Nanobody design against a bacterial putative zinc ribbon domain-containing protein

The target was a putative zinc ribbon domain-containing protein from bacteria: MAEFCHSCGASLADPSMKGPSAQYCKYCTDATGKLRPPAEVQKGIAQWLKSWQPGITEEQAMDRAGHYMKAMPAWAEK

Starting nanobody, numbered sequentially along its chain: DVQLVESGGGLVQPGGSLRLSCAASGRDFSIYAYGWFRQAPGKAREFVVAITPNGVTIDAVSLEGRFTISRDNAKNTVYLQINSLRPEDTAVYYCASGRGPRFPGEDPDDDDLYWGQGTLVTVSS

Predicted complex (target, then binder):
């Protein structure tokens, strides 16, 4: 079991985040544990970013979510 | 009950540096995100920076990288290092705690942030 979701960085020690995957949280996978497409993960992270800064636009949130994902093991190049 | 207690504020000169601390209690520190906001006199509270449970930082675009957040899970403490201080950085600085990154469920309670009482930073010559 990974310590953090390899897709979004959420703690897998948090019981509310656990799903069928050992590497990804329940929100980053479908019901079978398969990782969601990157566009869906990006939308979720953008929504999380807006919860901290509700004044940013959807476009700003999506752009920042994309940059955040590049720091994650699942989405880093190579 | 979640409690966040900021410290380290004070009077500093322009160009100086300051390190703020936020002692957290009342929840499992390691699984939550933490961040800093500030509110200058007469202005709305604004986001400064946050750090995820896995240590990734999210900065406000306008702040030019002068603000660095870190966390020490062993001490349940979050820090804000402020460099190259300017008079416009004068504000009350608030520590905040919330959930880490995730695709938001349909539960609106998951979006709540918890706030400290703040520590005043004054930048004046």
């Amino acid at each position: 079991m990974a310590e953090f979701c390899h897709s979004c960085g959420a703690s897998l020690a948090d019981p509310s985040m656990k799903g069928p995957s050992a590497q990804y949280c329940k929100y980053c996978t479908d019901a079978t544990g398969k990782l969601r497409p990157p566009a869906e993960v990006q939308k979720g992270i953008a929504q999380w970013l807006k919860s901290w800064q509700p004044g940013i636009t959807e476009e700003q949130a999506m752009d920042r979510a994309g940059h955040y994902m590049k720091a994650m093991p699942a989405w880093a190049e190579k | 009950d979640v409690q966040l207690v900021e410290s380290g504020g004070g009077l500093v000169q322009p160009g100086g540096s300051l390190r703020l601390s936020c002692a957290a209690s009342g929840r499992d520190f390691s699984i939550y995100a933490y961040g800093w906001f500030r509110q200058a006199p007469g202005k709305a509270r604004e986001f400064v920076v946050a750090i995820t449970p896995n240590g990734v930082t999210i900065d406000a675009v306008s702040l030019e990288g002068r603000f660095t957040i870190s966390r020490d899970n062993a001490k349940n403490t979050v820090y804000l290092q402020i460099n190259s201080l300017r008079p416009e950085d004068t504000a009350v600085y608030y520590c905040a705690s919330g959930r880490g990154p995730r695709f938001p469920g349909e539960d609106p309670d998951d979006d709540d942030l918890y706030w400290g009482q703040g520590t005043l930073v004054t930048v004046s010559s």

All structures and outcomes here came from computation, not measurement.

Round 1 tried D59N, and this variant was predicted to bind about as well as the starting design. Aspartate and asparagine both made a backbone hydrogen bond to target R64, which suggests that the charge mattered little. The starting design remained the current lead.

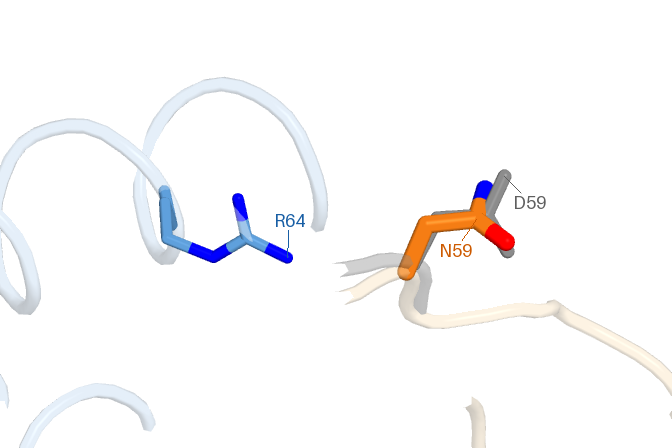
D59N beside target R64, with the old side chain gray, the new one orange and the target blue. Throughout, dashed lines are the polar contacts of just the one model drawn; the text goes by what most predictions agree on, which may be fewer bonds.

In round 2, introducing P101T+P104G+L113F left predicted affinity essentially unchanged. Binder T101 kept the proline's packing and added hydrogen bonds to the backbone of target C8 and A10, while F113 reached target S51 as well as W52. Binder G104 gave up target Q47. Gains and losses may have cancelled, and no edit was kept.

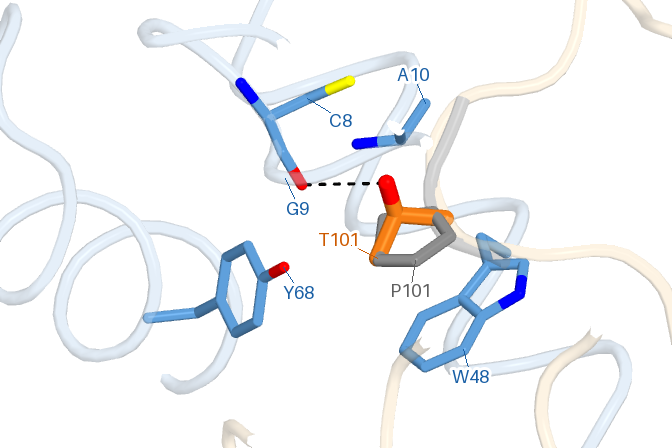
P101T with target C8, G9, A10, W48 and Y68.

With N54I+A96W+P104F in round 3, modelled affinity fell sharply. Binder position 54 traded target G9 for M72, position 104 moved from target Q47 to Y27, and W96 lay against target W52. Elsewhere, binder I31 lost target S11, A13 and D14. The added bulk may have shifted the nanobody, though no single edit could be blamed.

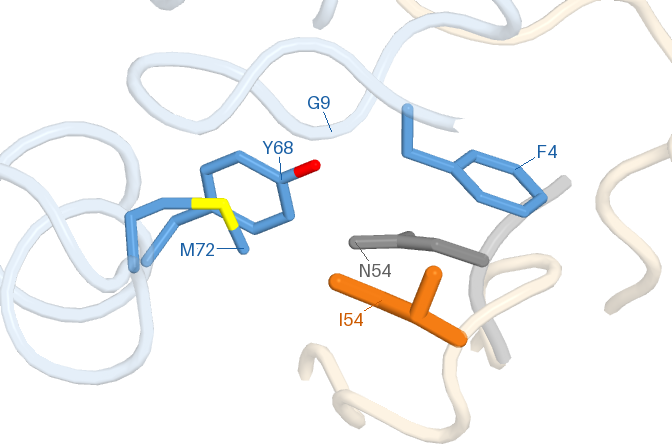
N54I with target F4, G9, Y68 and M72.

In round 4, the predicted effect of F103P was stronger binding. In CDR3, the phenylalanine had rested on target Y27 and G44, whereas proline met Y27, C28 and V41. Contact with target C8 passed from binder P101 to R102. The compact, rigid ring probably suited this helical surface and steadied the loop. This variant became the current lead.

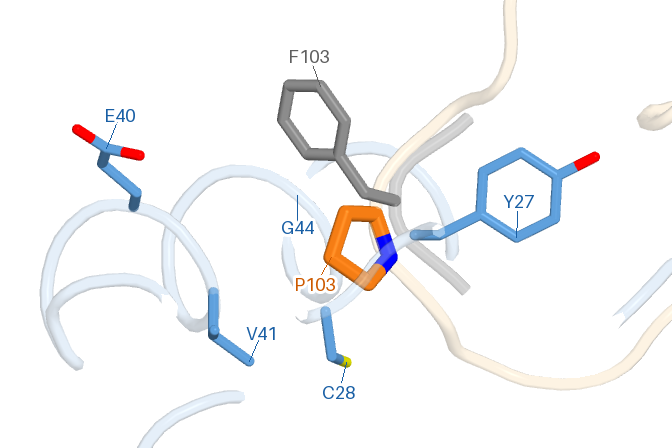
F103P with target Y27, C28, V41 and G44.

For round 5's I58F variant, binding was predicted to be worse than for the current lead. This CDR2 position kept target W48 and L49 but exchanged Y68 for W52, and binder D59 gained a salt bridge to target R64. A flat ring may fit among these large hydrophobic residues less well than branched isoleucine, which stayed.

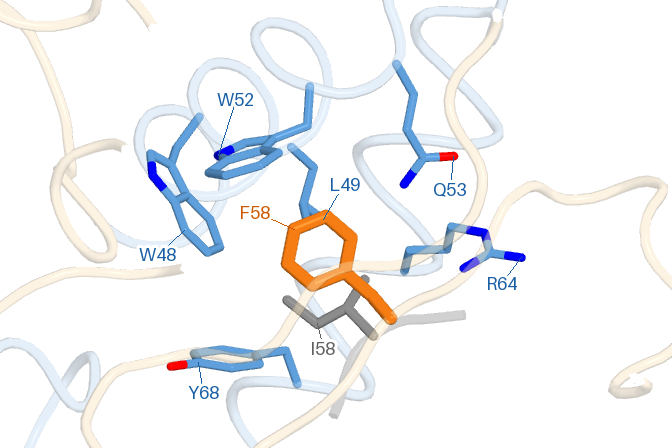
I58F with target W48, L49, W52 and Y68.

Introducing P104F+G105A+L113I in round 6 decreased computed affinity. Binder F104 left target Q47 and reached E40 and K43, A105 met target Y27 and made a backbone hydrogen bond to Q47, and I113 stayed on target W52. Meanwhile, binder P103 lost target V41. The new contacts may have cost the loop its earlier fit, and the set was dropped.

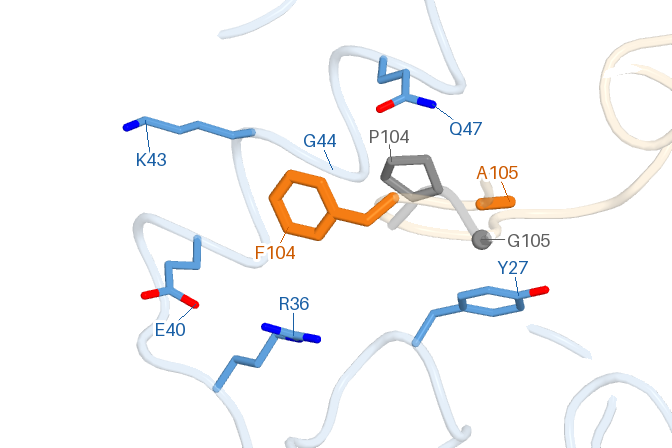
P104F+G105A with target Y27, E40, K43, G44 and Q47.

When R99H+R102L+P103G was made in round 7, predicted affinity declined. Binder R99 had formed a salt bridge with target D14, a hydrogen bond to S16 and packing with M17; histidine retained only the backbone bond to target W48. Binder L102 lost target C8, and G103 merely grazed the surface. Lost charge pairing and a floppier CDR3 were both plausible causes.

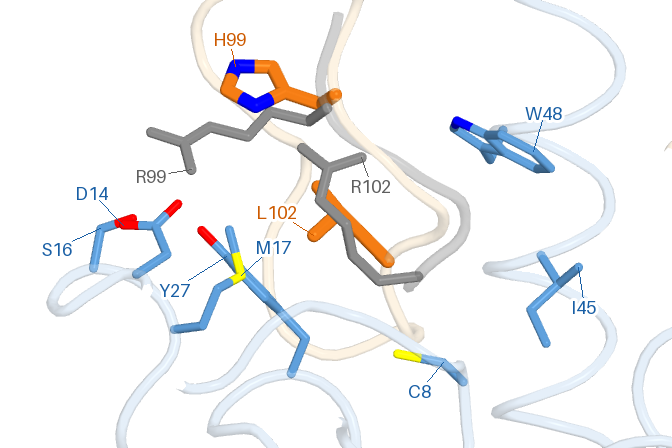
R99H+R102L with target C8, D14, S16, M17, Y27 and W48.

In round 8, I31Y+P104V+G105S was predicted to give stronger binding. In CDR1, Y31 hydrogen-bonded to the backbone of target A13 and covered A13, D14 and P15, where isoleucine had covered S11, A13 and D14. Binder V104 kept target Q47 but not G44, and S105 had no lasting partner. The tyrosine's new bond may have helped, but its share was not isolated. All three edits entered the current lead.

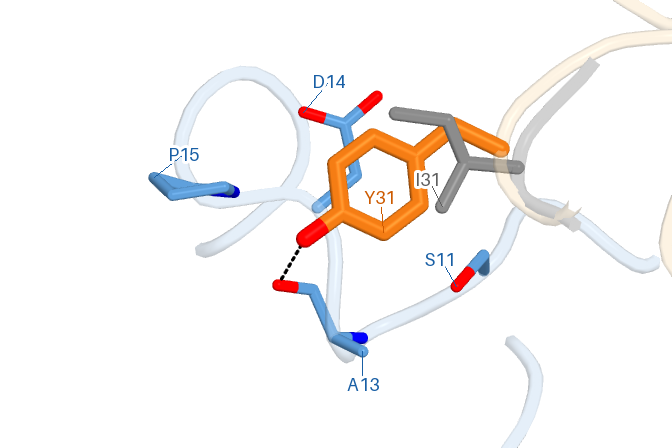
I31Y with target S11, A13, D14 and P15.

The P101S variant of round 9 was modelled to bind much like the current lead. Serine still lay against target W48 and Y68, lost I45, and hydrogen-bonded to Y68 and the C8 backbone. Binder R99, however, lost its salt bridge to target D14, perhaps offsetting the new bonds. Proline was retained.

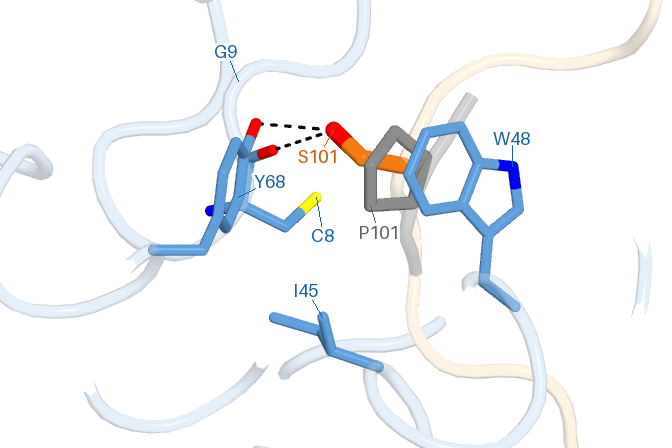
P101S with target C8, I45, W48 and Y68.

Round 10 introduced Y31H+N54L+I58F, which lowered predicted affinity. Binder H31 lacked the tyrosine's hydrogen bond to target A13 and its contact with P15, while L54 added target M72. Binder F58 kept the isoleucine's partners. Since I58F had already fared worse alone, it may have contributed here. None was carried forward.

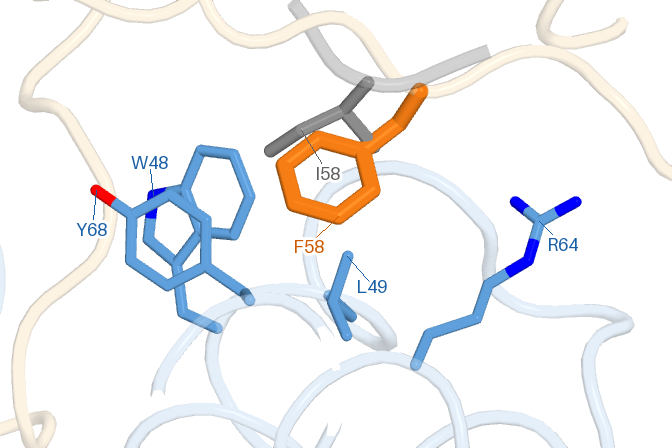
I58F with target W48, L49, R64 and Y68.

With T52A in round 11, computed affinity climbed. Alanine touched target Y68 as threonine had, but the contacts around it changed: binder P53 settled on target F4, N54 made a backbone-to-backbone hydrogen bond with target G9, and framework F47 reached target L49. The smaller side chain probably let CDR2 sit closer. The edit joined the current lead.

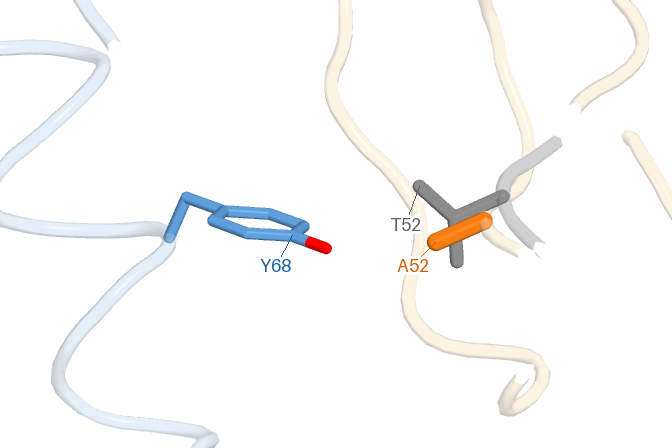
T52A beside target Y68.

In round 12, S30D was predicted to give neither stronger nor weaker binding. Either residue at this CDR1 position only brushed target S11, so the site was probably too peripheral for the charge to count. Serine stayed.

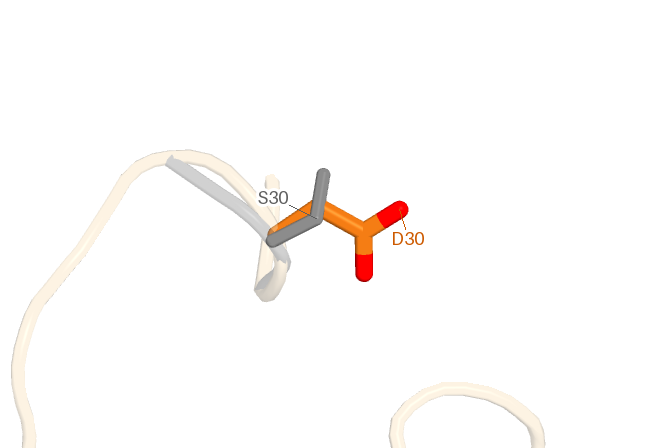
S30D, with no target residue close enough to be drawn.

For Y31R+R99W+V104D in round 13, the prediction was worse binding. Binder R31 kept the hydrogen bond to target A13 but packed only against D14. Binder W99 lost target D14, S16 and M17, and D104 swapped packing on target Q47 and W48 for a salt bridge with R36. The new ion pair apparently could not repay the combined losses, and the set was dropped.

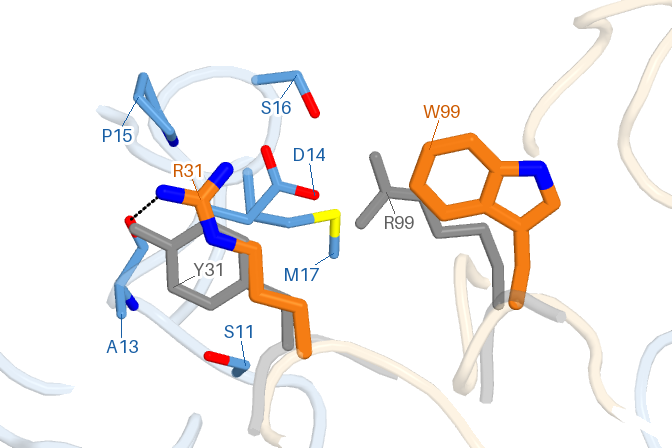
Y31R+R99W with target A13, D14, P15, S16 and M17.

Introducing I58F into the current lead in round 14 decreased modelled affinity. The ring held target W48, L49 and Y68 but lost R64. Binder A52 came off target Y68, and binder P53 off target F4, although binder N54 gained a hydrogen bond to target Y68. The larger residue may have disturbed the seating of CDR2, and isoleucine again stayed.

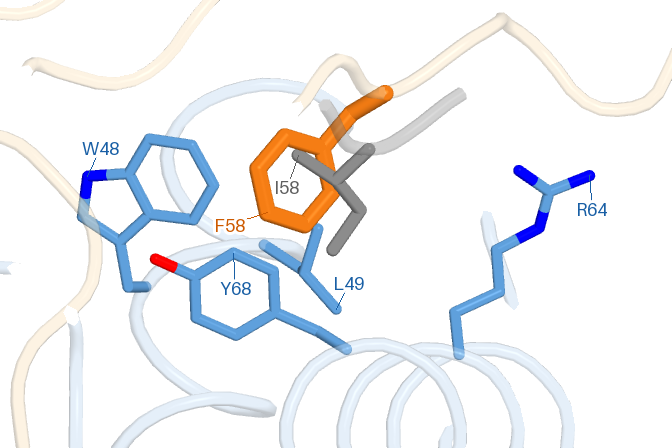
I58F among target W48, L49, R64 and Y68.

When L113Y was made in round 15, predicted affinity dropped steeply. Tyrosine, late in CDR3, met target W52 as leucine had, but binder A50 lost target W52, A52 lost target Y68, and R99 lost its backbone bond to target W48. This suggested a wider displacement. Ring size alone was a doubtful explanation, since phenylalanine had been tolerated alongside other edits in round 2.

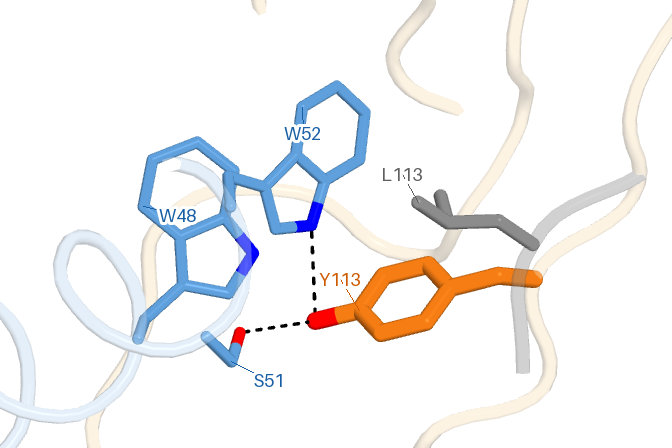
L113Y with target W48, S51 and W52.

In round 16, the predicted effect of G100L was much weaker binding. The CDR3 glycine had made a backbone hydrogen bond to target W48, which leucine replaced with packing. Framework A60 and V61 also lost backbone bonds to target R64 and Q53, respectively. Glycine probably allowed a close approach or loop shape that leucine could not, and it was kept.

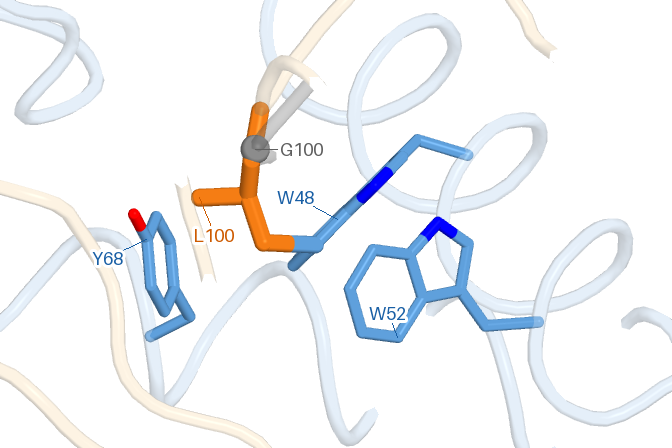
G100L with target W48, W52 and Y68.

Round 17's R102D variant was predicted to bind worse. Arginine had lain along target C8 and Y27, whereas aspartate touched M17 and Y27, and binder N54 lost its backbone bond to target G9. The arginine had no salt bridge with the target, so its long aliphatic stem may have been what mattered. The edit was discarded.

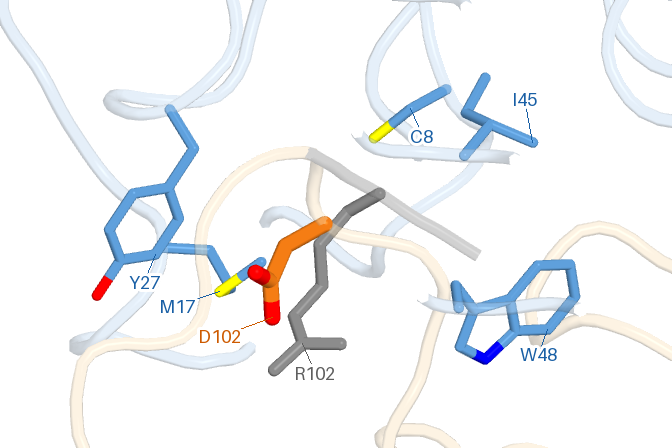
R102D with target C8, M17 and Y27.

Introducing L113I in round 18 reduced computed affinity. Both isomers rested on target W52, so the local contact did not explain the result. Farther away, framework A60 and V61 lost their backbone bonds to target R64 and Q53, hinting at a shifted pose. Leucine stayed.

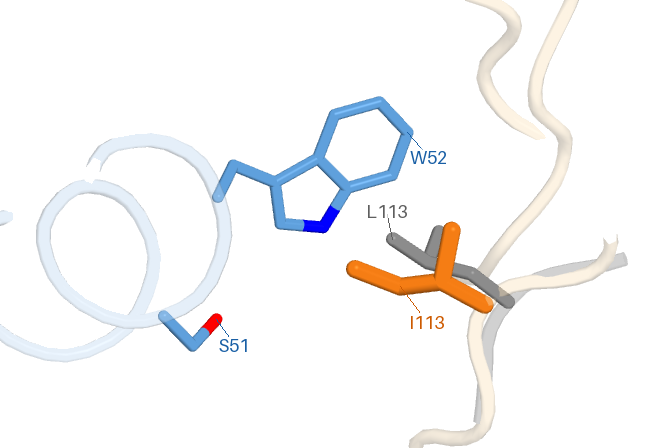
L113I with target S51 and W52.

The best design overall came from round 11 and carried I31Y+T52A+F103P+P104V+G105S. It was predicted to bind far better than the start, with a confidently modelled interface.

Final nanobody: DVQLVESGGGLVQPGGSLRLSCAASGRDFSYYAYGWFRQAPGKAREFVVAIAPNGVTIDAVSLEGRFTISRDNAKNTVYLQINSLRPEDTAVYYCASGRGPRPVSEDPDDDDLYWGQGTLVTVSS

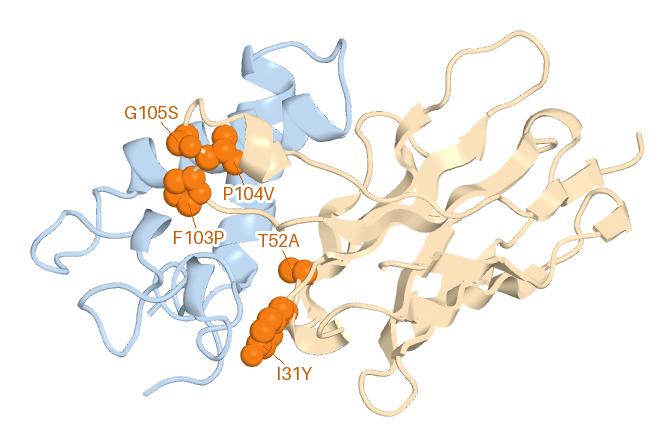
The whole final complex, with the target pale blue, the binder pale orange and side chains that differ from the start as orange spheres.

The predictions favored a closely fitted hydrophobic face over target W48, L49, W52 and Y68. Binder F37, F47, A50 and L113 gathered around target W52, while I58 and P101 spanned target W48 and Y68. Compact residues suited the binder's loops: alanine at 52, glycine at 100, and proline at 103 against target Y27, C28 and V41, next to the long arginine at 102. Along target A13 to M17, the favored design used binder Y31 for packing and a hydrogen bond, and R99 for a salt bridge to target D14, though both positions were edited only in combinations.

The predictions argued against phenylalanine at binder position 58, leucine at 100, aspartate at 102, and tyrosine or isoleucine at 113, while S30D, D59N and P101S made little difference. Overall, they favored side chains that preserved the backbone hydrogen bonds to target G9, W48, Q53 and R64, and generally disfavored extra bulk around the target's tryptophans.